# Changing a nanobody against CP97, one step at a time

The target is CP97, from *Pseudomonas*, and both chains are numbered sequentially from the first residue shown.

CP97 target: MNIDDDIYVPRLLAEGHLPEGRTLRDYFIAHAPAEPQGWFQPRMPEEPLKKFGGDNGVEYSTFREAKEAGSNSFTQLNVEETENWKREFDKQRYVQWPLAWADAILEARRAATAGKKTPT

Starting nanobody: EVQLVESGGGLVRAGGSLRLSCAASLRNGDFWRYTFGWFRQDPGKEREFVAAIGWRSSSTSYPDSVKGRFTISKDNARNAVYLQMNNLKPEDTAVYYCAVTDERSYVKEDYEYWGQGTQVTVSS

Every structure and every binding effect described here was computed; none was measured.

## Step 1: V107W

V107W, in CDR3, is predicted to bind more weakly than the starting design, which stays the template. V107 is a small greasy side chain resting on the target's F52 and F74. The model gives no reliable placement for W107, so its new contacts can't be described. Tryptophan is also hydrophobic but much larger, so a likely reason is that the space beside these two phenylalanines suits a smaller side chain.

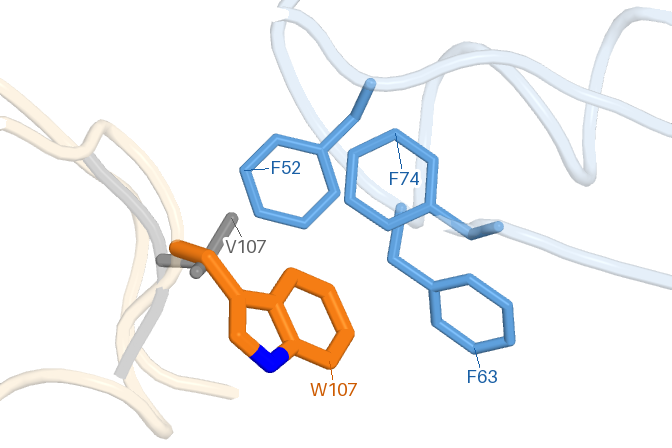
Close-up of V107W, with the old side chain in gray, the new one in orange and the target's F52, F63 and F74 in blue. Only one of the repeated predictions is pictured each time, with dashes for its possible hydrogen bonds; only those that persist from model to model count as bonds in the text.

## Step 2: S105E

S105E, also in CDR3, is predicted to bind more weakly, and the template is unchanged. The small, polar S105 packs against the target's K50. Glutamate brings a negative charge that might be expected to suit a lysine, yet its position is not predicted with confidence. The contacts therefore leave the loss unexplained. K50 already has acidic partners in the binder's E103 and D110.

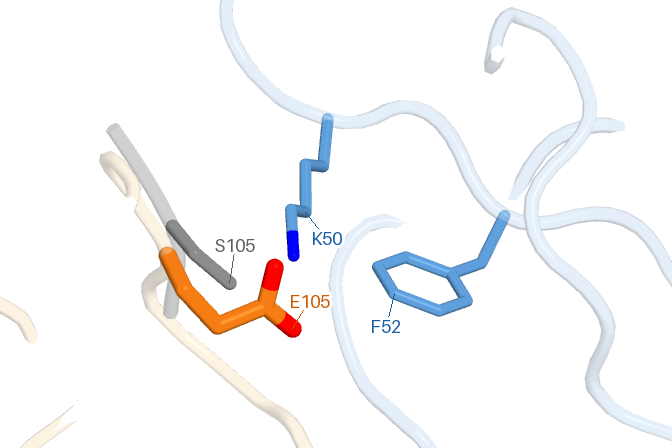
Close-up of S105E beside the target's K50 and F52.

## Step 3: R56Y, V107I and D110A

This step joins R56Y in CDR2 to V107I and D110A in CDR3. The triple variant is modelled as the weaker binder, so the template carries on as before. In the template, R56 lies on the target's F89, V107 covers F52 and F74, and D110 forms a salt bridge with K50. Alanine has no charge to offer that lysine, which probably hurts. How much each change contributes can't be separated, and none of the new side chains is placed reliably.

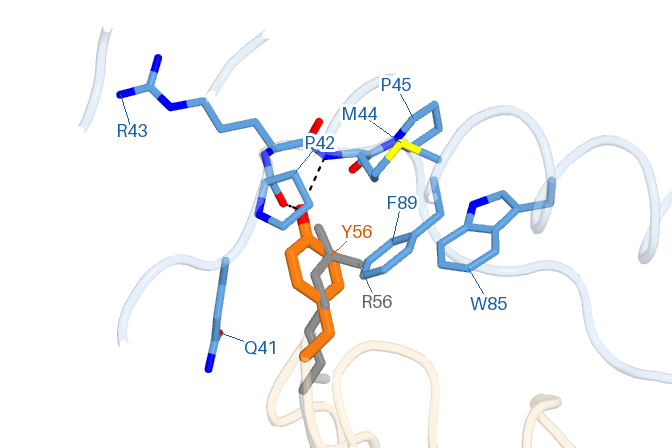
Close-up of R56Y near the target's W85 and F89, with the neighboring stretch from Q41 to P45.

## Step 4: V107S

With V107S, binding is predicted to be weaker than the template's, and V107 is kept. Serine is smaller than valine and polar, whereas the target surface here is the aromatic pair F52 and F74. Losing hydrophobic contact is the likely cost, though the model is unsure where S107 sits.

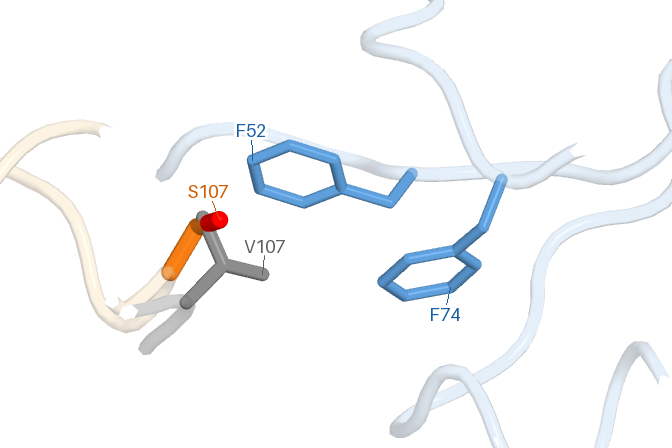
Close-up of V107S, laid onto the earlier design's pose, with the target's F52 and F74.

## Step 5: R56Y, Y106H and V107Y

Here R56Y in CDR2 is combined with Y106H and V107Y in CDR3. Together they are expected to bind more weakly, and the template stays put. Y106 packs on the target's L49, F52 and S61, and its side chain hydrogen-bonds to the backbone of Y60. Histidine is smaller and more polar, which may weaken the hold on L49 and F52. The new contacts are not resolved, and the three changes can't be judged one by one.

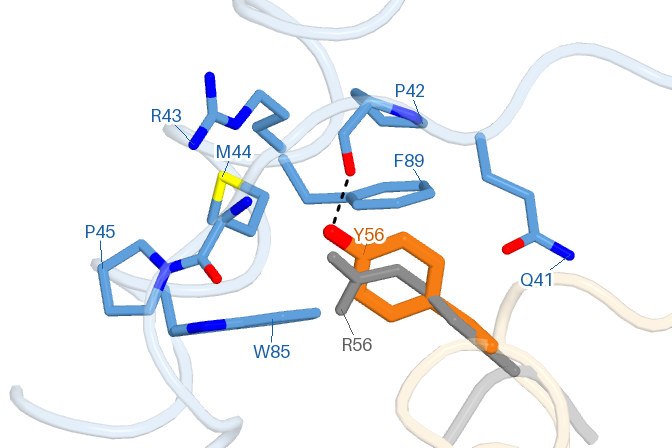
Close-up of R56Y near the target's W85 and F89, with the stretch from Q41 to P45.

## Step 6: Y106M

Y106M alone is predicted to bind more tightly, and it becomes the new template. M106 still packs on the target's L49 but gives up F52, S61 and the hydrogen bond to the backbone of Y60. Elsewhere, W55 now reaches F89, R56 packs on K86 and R104 packs on E46. Against that, W32 leaves F89, E103 loses its salt bridge with K50, and S105 no longer touches K50. With gains and losses this mixed, the contacts don't explain the improvement.

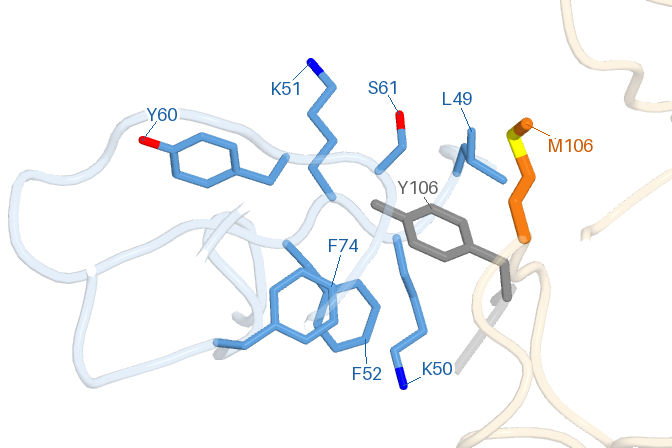
Close-up of Y106M, with the target's L49, F52, Y60 and S61 among the residues drawn.

## Step 7: R104Y

R104Y, in CDR3, is predicted to tighten binding again, and it joins the template. R104 makes a salt bridge with the target's E46 and a side-chain hydrogen bond to the backbone of E47. Y104 loses both, but still packs on E47 and L49 and keeps the backbone-to-backbone hydrogen bond with K50. Around it, W32 regains F89, S57 forms a hydrogen bond with E47, and S105 returns to K50, while W55 leaves F89. A broad aromatic ring may simply suit L49 better than a charged chain does.

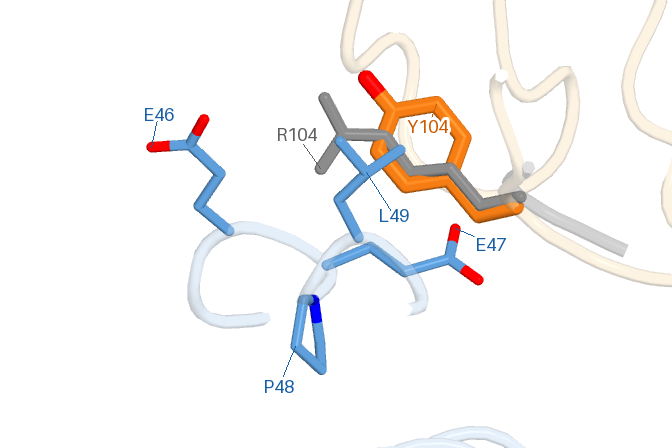
Close-up of R104Y against the target's E46, E47, P48 and L49.

## Step 8: G54P

G54P, in CDR2, is computed to bind more tightly than the template and replaces it. G54 has no lasting contact with the target, whereas P54 packs on E47. R56 now packs on E47 as well, while S57 loses both its hydrogen bond to E47 and its packing on W85. Proline offers a side chain where glycine has none, and that added surface is a plausible source of the gain.

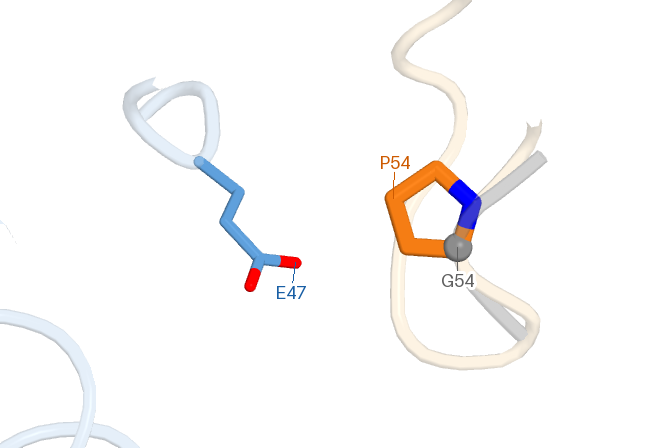
Close-up of G54P beside the target's E47.

## Step 9: P54L, S61I and S105T

Two changes in CDR2, P54L and S61I, are paired with S105T in CDR3. The result is predicted to bind far more weakly, so P54, S61 and S105 all remain. In the template, P54 packs on the target's E47, the binder's S61 only grazes L49, and S105 sits against K50. All three replacements are bulkier, and crowding is one possible reason. No new side chain has a dependable position, and the blame can't be divided.

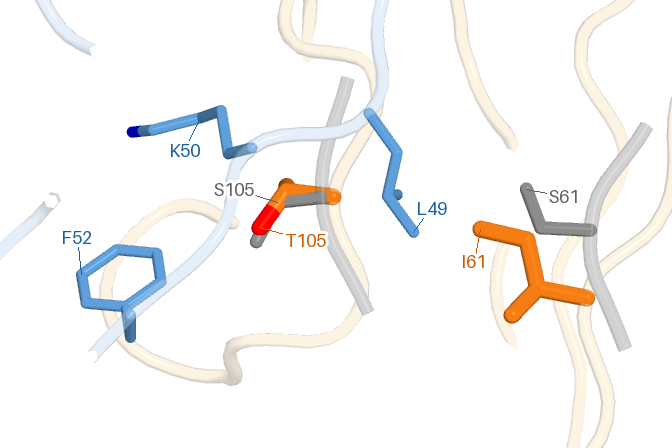
Close-up of S105T and S61I near the target's L49, K50 and F52.

## Step 10: M106N

For M106N, the prediction is essentially level with the template, which is retained. Although asparagine is polar and methionine is greasy, both pack on the target's L49. S57 recovers its hydrogen bond to E47, while the backbone of W55 loses one to Q41. Those two shifts may roughly cancel.

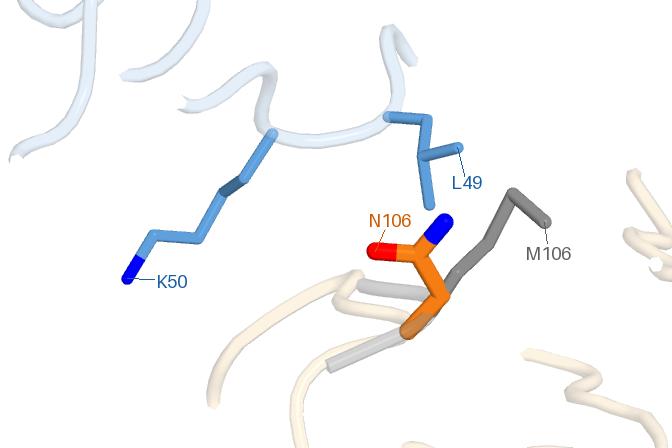
Close-up of M106N with the target's L49 and K50.

## Step 11: N28T

N28T, in CDR1, is also predicted to bind about as well as the template, and it is not carried forward. Neither N28 nor T28 makes a lasting contact with the target. Swapping one modest polar side chain for another away from the interface would be expected to matter little.

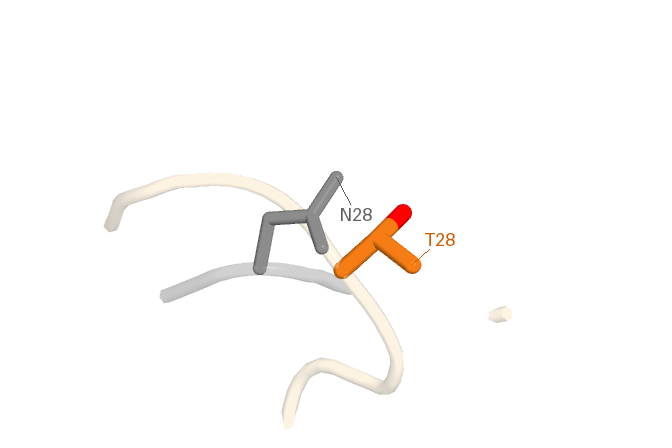
Close-up of N28T, with no target residue near enough to be drawn.

## Step 12: R56H, Y104S and D110E

This variant carries R56H in CDR2 with Y104S and D110E in CDR3. Its predicted binding is far weaker, and the template holds. By now R56 forms a salt bridge with the target's E47 and packs on E47, W85 and F89. Y104 covers E47, P48 and L49, and D110 is paired with K50. Serine has no aromatic ring to replace Y104's, a probable part of the loss. D110E keeps the negative charge, but its effect is hidden among the others, and the new contacts are unclear.

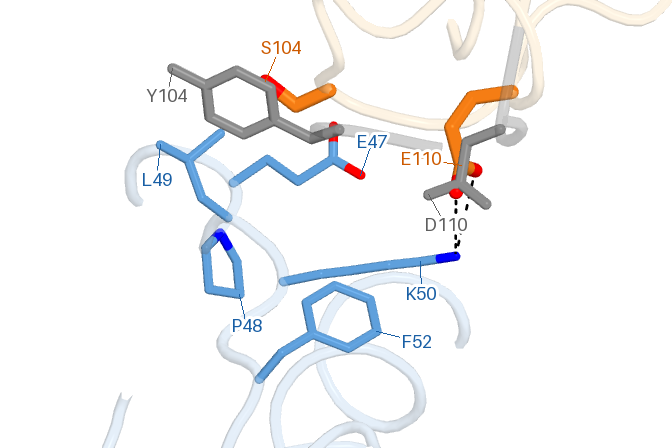
Close-up of Y104S and D110E, with the target's E47, P48, L49, K50 and F52.

## Step 13: W32D

W32D, a single change in CDR1, is predicted to bind far more weakly, so W32 stays. The tryptophan packs on the target's F89 and R93. Aspartate could in principle attract R93, but it has no aromatic surface to lay on F89, and that is the likelier reason for the drop. The model does not settle on a position for D32.

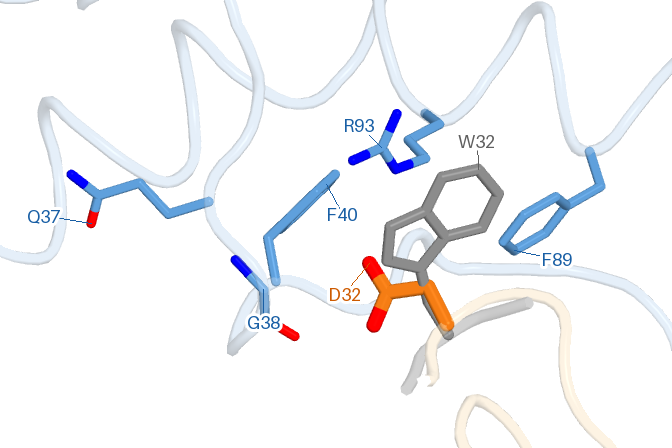
Close-up of W32D, laid onto the earlier design's pose, with the target's F89 and R93 among the residues drawn.

## Step 14: R56N, Y104V and V107K

R56N in CDR2 comes with Y104V and V107K in CDR3. The trio is modelled as a far weaker binder, and none of it is kept. Asparagine can't supply R56's positive charge to the target's E47, valine is smaller than the tyrosine on P48 and L49, and lysine puts a charge beside F52 and F74. Any of these could contribute, but the step doesn't separate them, and the new side chains lack trustworthy positions.

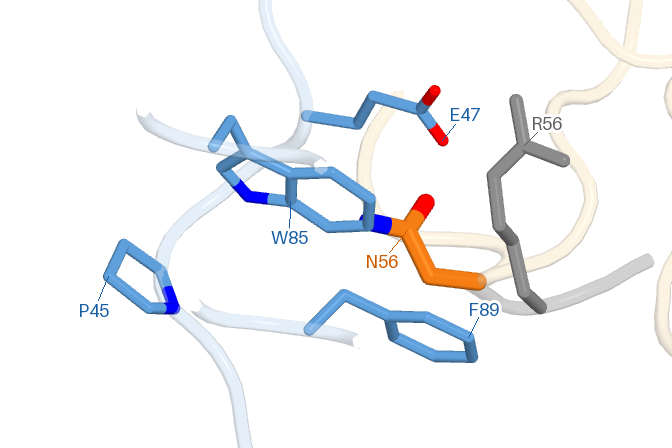
Close-up of R56N, laid onto the earlier design's pose, with the target's P45, E47, W85 and F89.

## Step 15: W55G, E103D and M106N

W55G in CDR2 is combined with E103D and M106N in CDR3. This set is predicted to bind more tightly and becomes the template. G55 only grazes the target's Q41, losing the backbone hydrogen bond made by W55. D103 keeps its packing on K50 and its salt bridges with K50 and K86, as expected from a shorter side chain of the same charge. N106 stays on L49. Elsewhere, W32 adds G38, and S57 gains a hydrogen bond to E47 and packing on W85, while S105 leaves K50. M106N made no difference alone, but which change or pairing brings the gain remains open.

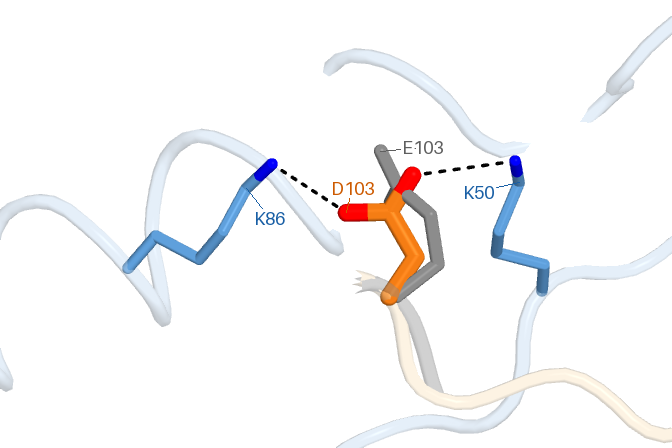
Close-up of E103D with the target's K50 and K86.

## Step 16: R56N

R56N by itself is predicted to bind far more weakly, and R56 is retained. The arginine forms a salt bridge with the target's E47 and packs on W85 and F89. Asparagine is shorter and uncharged, so losing that charge pairing is a reasonable explanation, even though N56 has no well-defined position.

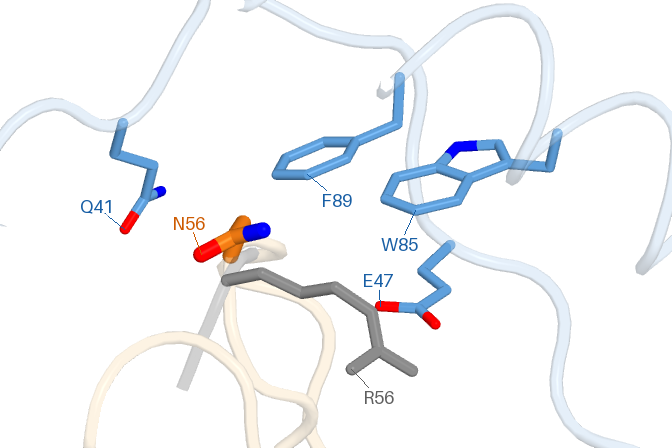
Close-up of R56N, laid onto the earlier design's pose, with the target's Q41, E47, W85 and F89.

## Step 17: Y104N

Y104N is predicted to bind more weakly than the template, which keeps its tyrosine. N104 still packs on the target's E47 and L49, preserves the backbone pairing with K50, and adds a side-chain hydrogen bond to the backbone of E47. It loses P48, however. D110 gains packing on K50, but P54 no longer packs on E47, and S57 loses both E47 and W85. The smaller, non-aromatic side chain probably covers this patch less well.

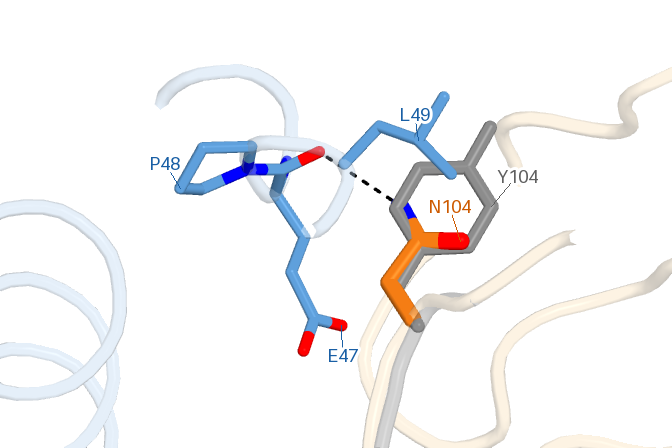
Close-up of Y104N against the target's E47, P48 and L49.

## The final design

The best design is the one from step 15. It differs from the start by G54P, W55G, E103D, R104Y and Y106N, and is predicted to bind far more tightly.

Final nanobody: EVQLVESGGGLVRAGGSLRLSCAASLRNGDFWRYTFGWFRQDPGKEREFVAAIPGRSSSTSYPDSVKGRFTISKDNARNAVYLQMNNLKPEDTAVYYCAVTDDYSNVKEDYEYWGQGTQVTVSS

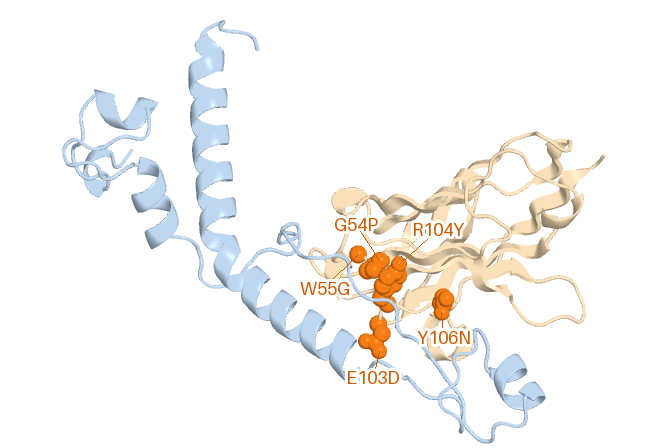
The whole final complex, with the target in pale blue, the binder in pale orange and the side chains that differ from the start as orange spheres.

## What CP97 wants from a binder

The predictions favor an aromatic side chain at position 32, where W32 lies on the target's G38, F89 and R93; aspartate there is heavily penalized. At position 56 they favor arginine, which pairs with E47 and packs on W85 and F89. Asparagine alone costs a great deal, and tyrosine and histidine appear only in combinations that lose.

Position 104 favors tyrosine over E47, P48 and L49. It improves on arginine, and asparagine is weaker; serine and valine also fare badly, but only alongside other changes. Position 107 favors valine against F52 and F74. Both the bulkier tryptophan and the polar serine weaken binding on their own, while isoleucine, tyrosine and lysine were never tested alone.

K50 and K86 call for acidic partners. Aspartate at 103 meets both, and D110 meets K50. Replacing D110 with alanine or glutamate occurs only in losing combinations, so keeping it is the cautious choice. More negative charge is not automatically better, as S105E shows.

Proline at 54 is favored over glycine for its contact with E47, while leucine there is doubtful, having been tried only with other changes. Position 106 is more forgiving: methionine improves on tyrosine, and asparagine matches methionine. Glycine at 55 belongs to the best design, but its own contribution is unknown. Above all, the predictions advise against giving up the aromatic cover from W32 and Y104 or the positive charge of R56.